# Side-chain replacements in a minibinder for GABARAP

The target was GABA(A) receptor-associated protein (GABARAP).

Target sequence: MKFLYKEEHPFEKRRCEGEKIRKKYPDRVPVIVEKAPKARIGDLDKKKYLVPSDLTVGQFYFLIRKRIHLRAEDALFFFVNNVIPPTSATMGQLYQEHHEEDFFLYIAYSDESVYGA

Starting binder sequence: NAKKKIKRVIKNAIKLIAKTIKQYKIDVALGLAKEKKKKAKKKAKEDDDDNYDELEPEYPESPSELAALLRTLLQGFIHEIILILRAQ

Predicted complex (target, then binder):
Amino acid sequence: MKFLYKEEHPFEKRRCEGEKIRKKYPDRVPVIVEKAPKARIGDLDKKKYLVPSDLTVGQFYFLIRKRIHLRAEDALFFFVNNVIPPTSATMGQLYQEHHEEDFFLYIAYSDESVYGA
Amino acid sequence: NAKKKIKRVIKNAIKLIAKTIKQYKIDVALGLAKEKKKKAKKKAKEDDDDNYDELEPEYPESPSELAALLRTLLQGFIHEIILILRAQ
């Protein structure tokens, strides 16, 4: 999956920051959230998030929907390594399974159920 | 095998939804929802790292806020079931 954050920031700097943040906030996980390619959906003001490890994916959906100002009928899908994460999982579980070598978890969002559609 | 996966999704959905409703009733009965929002807001304000948005759980204070949260949870579980069916 393609993330502008990775293009804008060298790997070594991302890894150094991610490691520092994980040590500073052990109960939180650093997450990069970006719009998927070709998605026709609102933008987020920020790309970087500190997320409580015990927050469920469902709660995360709820928070992001509000930040994008989606209507109740608007679709929202999250992708982690091209897979939609389970609603009842925690963000800590998702981070443990899918964080990258720079210690960040990368999540793309779209109005389509297929990444890049 | 899809039946087994769907049953697990439904089980998880019932558990999470019931927990969410139970917690809302407790928070409203004890008048804690407003105080929890204040704590979450204060905690998010203590930020010395640039460009991070610190997320905190939202605690519904009204039936309409609870309904919005439950709708989001249900949409997620429905999407999981649809994906299981599409993979067949």
């Amino acid at each position: 999956m393609k993330f502008l954050y990775k293009e804008e920031h060298p790997f070594e700097k991302r890894r150094c920051e991610g490691e520092k943040i994980r040590k500073k906030y052990p109960d939180r996980v650093p997450v990069i959230v970006e719009k998927a390619p070709k998605a026709r959906i609102g933008d987020l003001d920020k790309k970087k998030y500190l997320v409580p490890s015990d927050l469920t994916v469902g709660q995360f959906y709820f928070l992001i929907r509000k930040r994008i100002h989606l209507r109740a009928e608007d679709a929202l899908f999250f992708f982690v390594n091209n897979v939609i994460p389970p609603t009842s999982a925690t963000m800590g579980q998702l981070y443990q399974e899918h964080h990258e070598e720079d210690f960040f978890l990368y999540i793309a969002y779209s109005d389509e159920s297929v990444y890049g559609a | 095998n899809a039946k087994k996966k769907i049953k697990r999704v439904i089980k998880n959905a019932i558990k999470l939804i019931a927990k969410t409703i139970k917690q809302y009733k407790i928070d409203v009965a004890l008048g804690l929802a407003k105080e929890k929002k204040k704590k979450a807001k204060k905690k998010a304000k203590e930020d010395d790292d640039d460009n991070y948005d610190e997320l905190e759980p939202e605690y519904p204070e009204s039936p309409s806020e609870l309904a919005a949260l439950l709708r989001t949870l249900l949409q997620g579980f429905i999407h999981e079931i649809i994906l299981i069916l599409r993979a067949q």

Every structure and outcome here reflects a computational prediction of the interface, and none was measured in a laboratory.

## The third helix and the face around target F62

The first mutant carried R71F, in the binder's third helix, where the arginine had rested against target A72. This form was predicted to perform worse than the starting design, which remained the incumbent. The phenylalanine found no steady partner, and a distant salt bridge from binder D48 to target K24 disappeared. A rigid ring may have been unable to follow the flexible arginine's path.

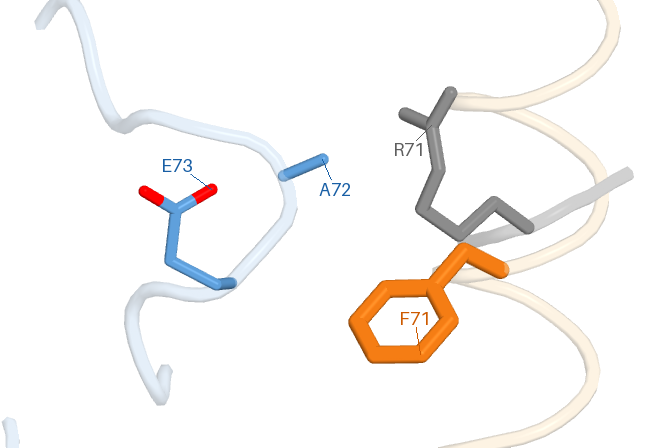
R71F beside target A72 and E73, with the old side chain in gray, the new one in orange and target residues in blue. Only one of the repeated predictions is pictured each time, with dashes for its possible hydrogen bonds; the description keeps to bonds found in a majority of the models.

E58W+L69V changed a loop glutamate that touched target F62 and L63 and paired with K66, along with a third-helix leucine that also met F62. With these replacements, predicted binding went down. Both new residues kept the nonpolar contacts, but the salt bridge was gone. Either the missing charge or valine's shorter reach could have been responsible.

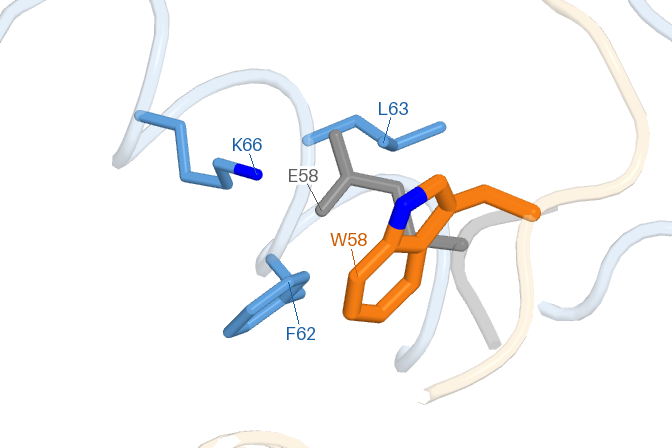
E58W with target F62, L63 and K66.

R71P+F77I replaced third-helix residues that lay against target A72 and against T87 and S88, respectively. The prediction was that this variant would bind far less tightly than the incumbent. It could not be placed reliably on the target, so there were no new contacts to read. Proline lacks the backbone hydrogen that a helix relies on, making it a plausible cause, though neither replacement was tested alone.

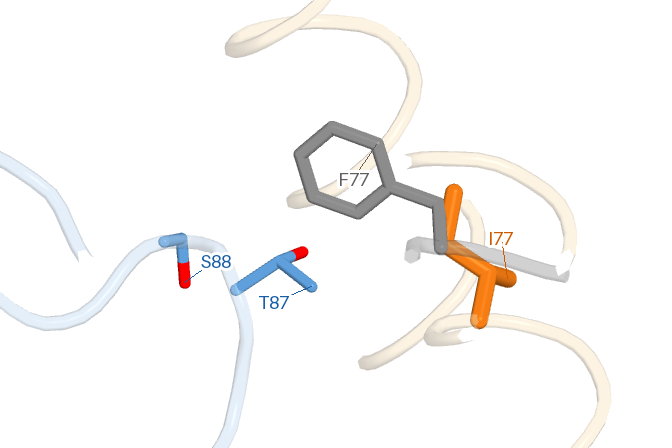
F77I with target T87 and S88.

In L16K+L69R, the first-helix leucine had only grazed target T56, T87 and S88, while binder L69 had leaned on target F62. The sequence containing both was predicted to bind far more loosely. Again no dependable binding arrangement emerged. Putting charges in place of leucines may have disturbed the binder's own packing, its fit against F62, or both.

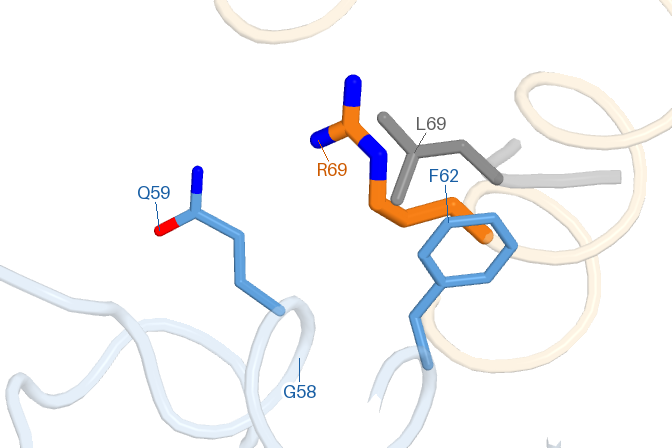
L69R, overlaid on the earlier design's pose, with target G58, Q59 and F62.

## Target T87 and the binder's acidic loop

E80T shortened a third-helix glutamate that sat against target P86 and hydrogen-bonded to both the backbone and side chain of T87. The replacement hurt computed binding. Threonine made no lasting contact, and binder G76 and F77 also lost their hold on T87. Glutamate's reach and hydrogen bonds probably helped seat this stretch of helix.

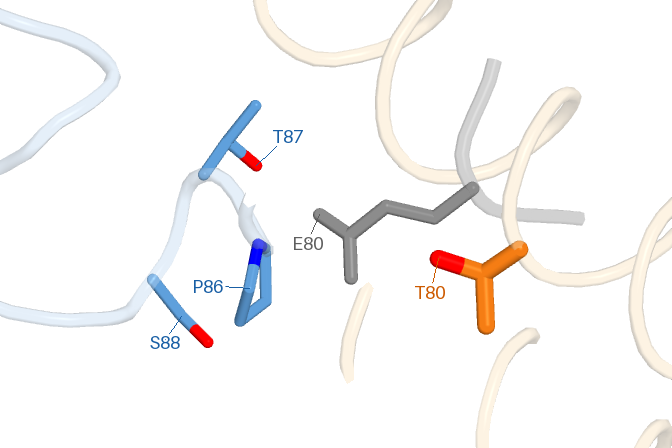
E80T with target P86, T87 and S88.

D50E lengthened a residue of the binder's long loop that had only brushed target K48. This form was predicted to perform on a par with the incumbent and was not kept. The glutamate had no stable partner, and the salt bridge from binder D48 to target K24 lapsed. Keeping the same charge at a marginal position apparently mattered little.

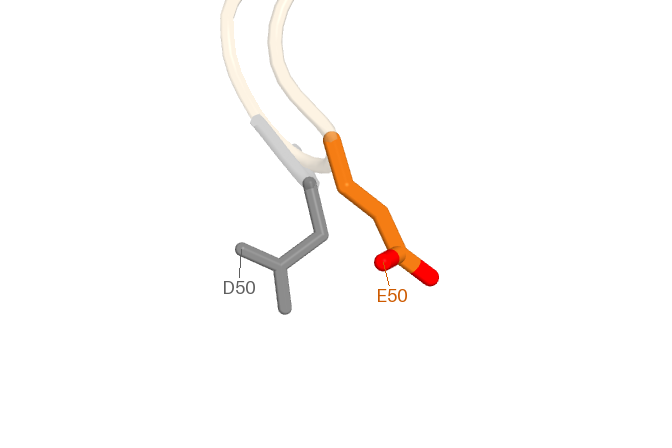
D50E, with no target residue near enough to be drawn.

D48N+E80I removed the charges from binder D48, which bonded to target K24 and Y25, and binder E80, which engaged target P86 and T87. When both were replaced, predicted binding fell sharply. The asparagine made no steady contact, while the isoleucine still touched P86 but could not hydrogen-bond through its side chain. Weakening separate polar attachments at once may explain the size of the drop.

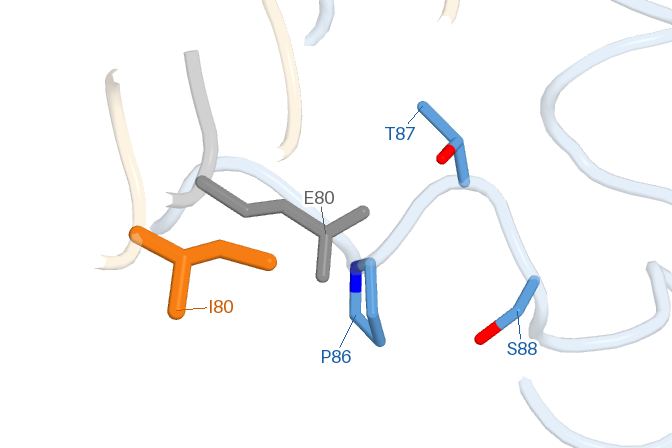
E80I with target P86, T87 and S88.

Y52E+L69E altered a loop tyrosine that nestled among target I21, K48, Y49, L50 and F104 and hydrogen-bonded to E17, plus the leucine beside target F62. This variant was expected to bind far less tightly than the incumbent. Binder E69 still met F62, but E52 merely skimmed target K46, and neighboring binder D53 lost its backbone bond to target K48. Emptying the tyrosine's largely hydrophobic pocket seemed the likelier cause, although the effects were not separated.

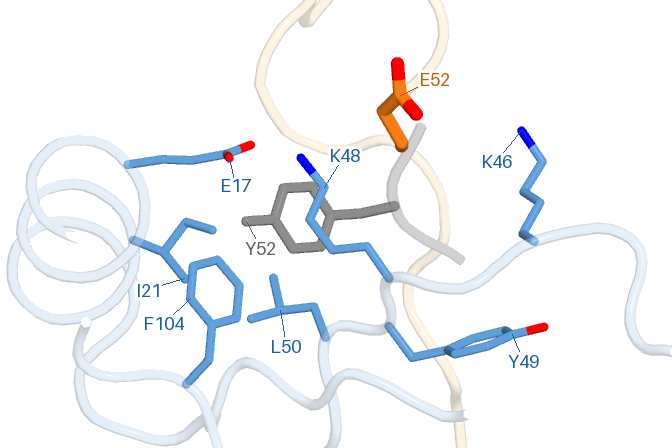
Y52E with target E17, I21, K46, K48, Y49, L50 and F104.

D50L+E80K combined a replacement at the loop aspartate near target K48 with a charge reversal at the glutamate bonded to target T87. The resulting sequence was modelled as binding more loosely. The new leucine reached target I21 and made a backbone hydrogen bond to K48, but the lysine scarcely met P86. Any benefit in the loop was presumably outweighed by the lost bonds to T87.

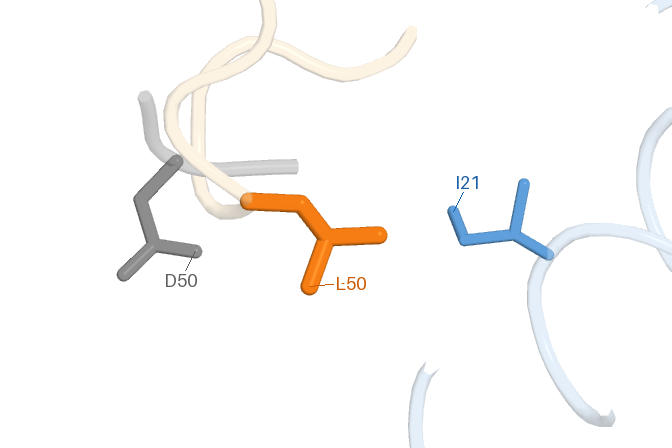
D50L beside target I21.

E80L+R86S changed the same glutamate and an arginine near the binder's end that had only a glancing contact with target S113. The pair hurt predicted binding severely. Neither new residue held on to the target, and binder L83 came away from target I84. The end of the helix appeared to have shifted once its bonds to T87 were gone.

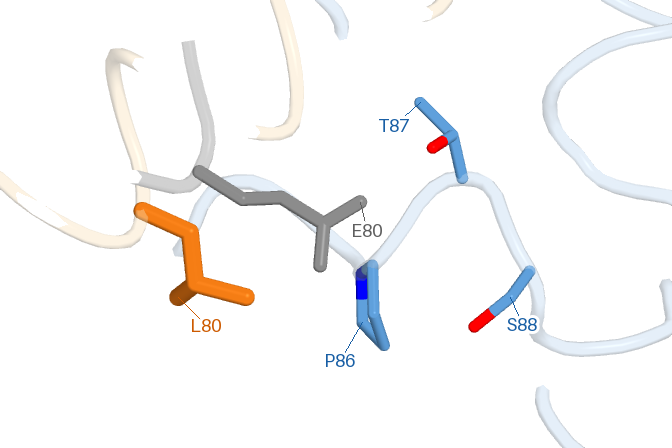
E80L, from the double mutant, with target P86, T87 and S88.

The next mutant carried E80L alone, at the position facing target P86 and T87. It was predicted to perform worse than the incumbent, still the starting design. Leucine found no steady contact and, like threonine, isoleucine and lysine, did not reproduce glutamate's hydrogen bonds. The loss was milder than with E80L+R86S, suggesting that R86S had added harm in that pairing despite the arginine's minimal contact.

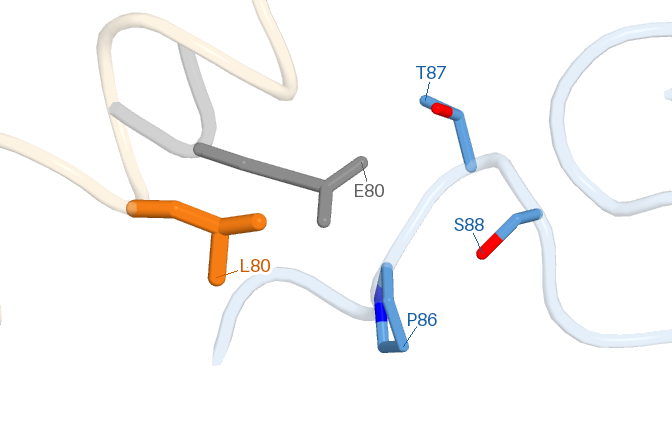
E80L as a single replacement, with target P86, T87 and S88.

## The loop along target Y25, R28 and L50

E54V replaced a loop glutamate that lay against target L50. With this replacement, predicted binding rose greatly, and the mutant became the incumbent. Valine touched the same leucine, while binder D47 gained contacts with target Y25 and binder K43 paired with target D27, although some other contacts lapsed. Valine is nonpolar and favors an extended backbone, so it probably suited both the leucine and the loop's strand-like pairing with the target.

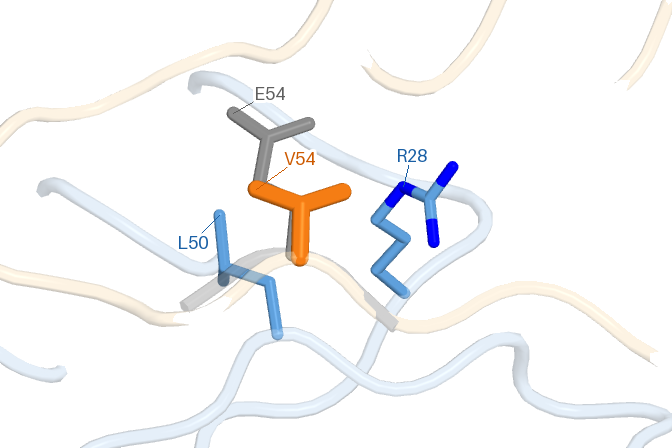
E54V with target R28 and L50.

N51G, made on the new incumbent, removed a loop side chain that had hardly reached target K48. By the prediction, this variant might well bind as tightly as the incumbent, and it was not carried forward. Glycine only brushed target K46 and K48, while binder D49 picked up target K24 and Y25. The asparagine seemed to contribute little, and the added contacts brought no clear gain.

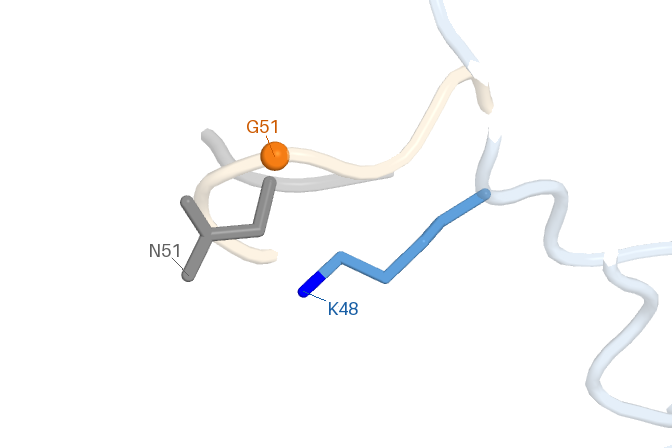
N51G beside target K48.

Y52F+L55D took the hydroxyl from the pocket tyrosine bonded to target E17, and put a charge at binder L55, which had nestled against target Y49, F60, L63 and R67. This sequence was predicted to bind far more loosely. The aspartate kept the backbone pairing with target L50 and formed a salt bridge with K46, but lost F60 and L63. The phenylalanine shifted toward target K20 and Y25. Burying a charge is costly, so the aspartate probably unsettled the loop, though the missing hydroxyl may have contributed.

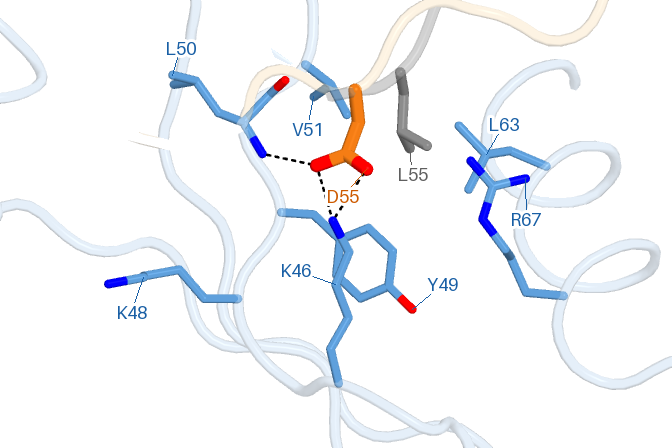
L55D with target K46, K48, Y49, L50, V51, L63 and R67.

D47I+E56W replaced loop residues that each formed a salt bridge with target R28; binder D47 also touched target Y25 and sat near the like charge of D27. The pair helped computed binding and joined E54V in the incumbent. Isoleucine lay against target Y25, R28 and L50, whereas tryptophan only grazed target P52, L55 and L63. Binder D49 also engaged target I21, K24 and Y25. Added nonpolar contact and relief of repulsion could explain the gain, which could not be assigned to either replacement.

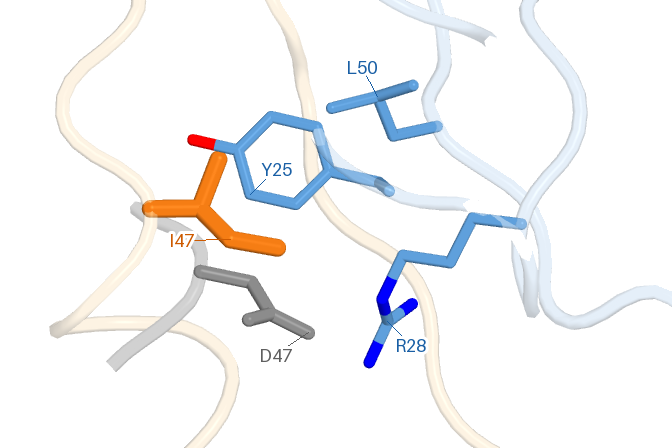
D47I with target Y25, R28 and L50.

## The helix near target Y61 and the loop near target L63

T72V+G76A changed a third-helix threonine that touched target Y61 and F62 and a glycine whose backbone bonded to target T87. This form was predicted to perform better than the incumbent and took its place. Valine kept the aromatic contacts and added target R65, while alanine fitted against Y61 and T87. The pair probably offered a fuller nonpolar surface, and alanine may also have steadied the helix.

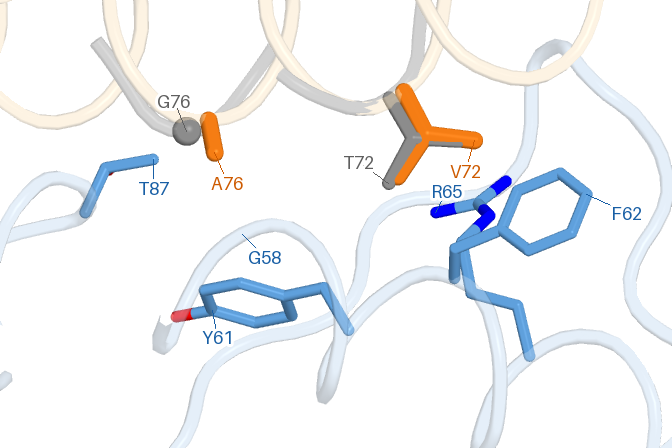
T72V and G76A with target G58, Y61, F62, R65 and T87.

Farther along that helix, H79N+L83A replaced a histidine resting on target A75 and F77 and a leucine resting on target I84. Predicted binding stayed about level, so the incumbent stood. Asparagine kept the contact with target F77 and hydrogen-bonded to Y61 and the backbone of L76, while alanine still reached I84. The new polar bonds may have offset the smaller side chains.

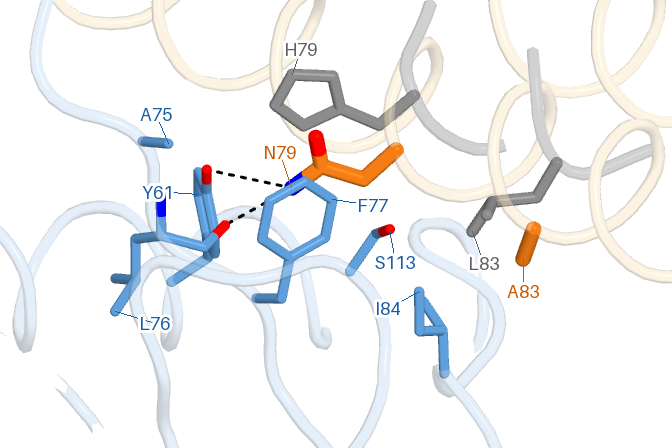
H79N and L83A with target Y61, A75, L76, F77, I84 and S113.

L55Y+H79I enlarged the loop leucine seated among target Y49, V51, F60 and L63, and replaced the histidine beside target A75 and F77. This variant was expected to bind far less tightly than the incumbent. Isoleucine still met target F77, but tyrosine retained only L63 and lost the backbone bonds to target R28 and L50. The pocket seemed too tight for the larger, more polar ring, although H79I could have shared the blame.

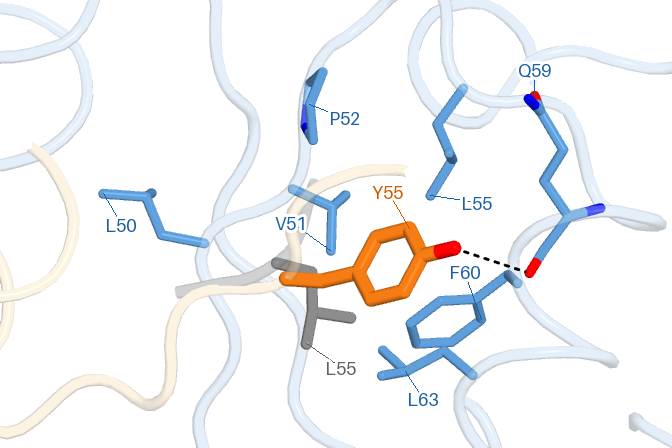
Binder L55Y with target L50, V51, P52, L55, Q59, F60 and L63.

W56E+A76G restored the starting residues at the tryptophan skimming target P52, L55 and L63 and at the alanine touching target Y61 and T87. This sequence was modelled as binding more loosely and was set aside. Glutamate regained its salt bridge with target R28, and glycine its backbone bond to T87, but the alanine's packing vanished. At least one of binder W56 and A76 therefore seemed useful, though the pair could not show which.

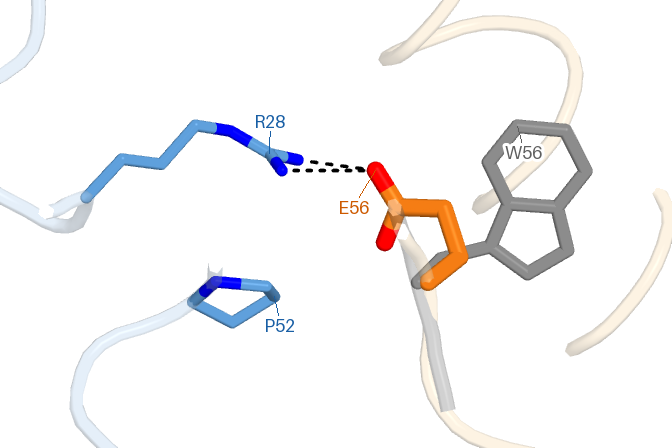
W56E with target R28 and P52.

## The interface as a whole

The best design overall carried D47I+E54V+E56W+T72V+G76A. It was predicted to bind far better than the start, and its interface was modelled with confidence.

Final binder sequence: NAKKKIKRVIKNAIKLIAKTIKQYKIDVALGLAKEKKKKAKKKAKEIDDDNYDVLWPEYPESPSELAALLRVLLQAFIHEIILILRAQ

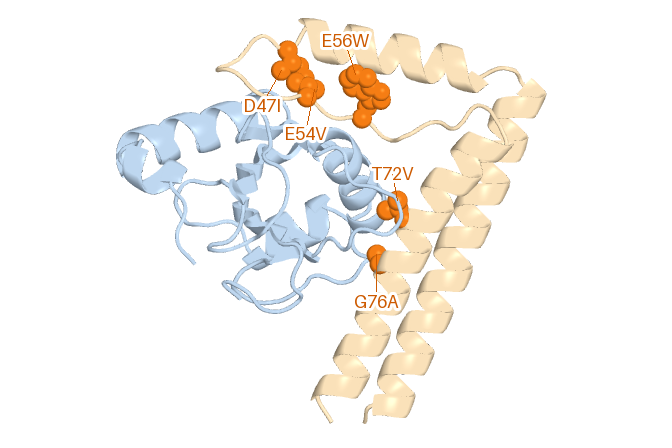
The final complex, with the target in pale blue, the binder in pale orange and side chains that differ from the start as orange spheres.

In the binder's loop, the predictions favored an extended segment whose backbone paired with target K48 and L50. Binder Y52 filled the pocket by target I21 and F104, binder L55 filled the one by target F60 and L63, and between them binder D53 formed a salt bridge with target R67. Valine at binder position 54 gave the only gain traced to a single replacement. Isoleucine at 47 and tryptophan at 56 were favored together, even at the cost of salt bridges.

In the binder's third helix, the predictions favored compact nonpolar residues, V72 together with A76, against target Y61 and its neighbors. They also favored glutamate at 80 for hydrogen bonding to target T87. Every mutant that replaced binder L69, R71 or E80 fared worse, although L69 was never changed alone. Binder positions 50, 51, 79 and 83 tolerated some variation.

The predictions argued against a charge in either loop pocket, a bulky ring at binder position 55, proline within the third helix and charged replacements for helical leucines, all on the evidence of double mutants. They favored added hydrophobicity where the target offered a matching nonpolar surface, provided the pocket residues and the hydrogen bonds of binder E80 stayed in place.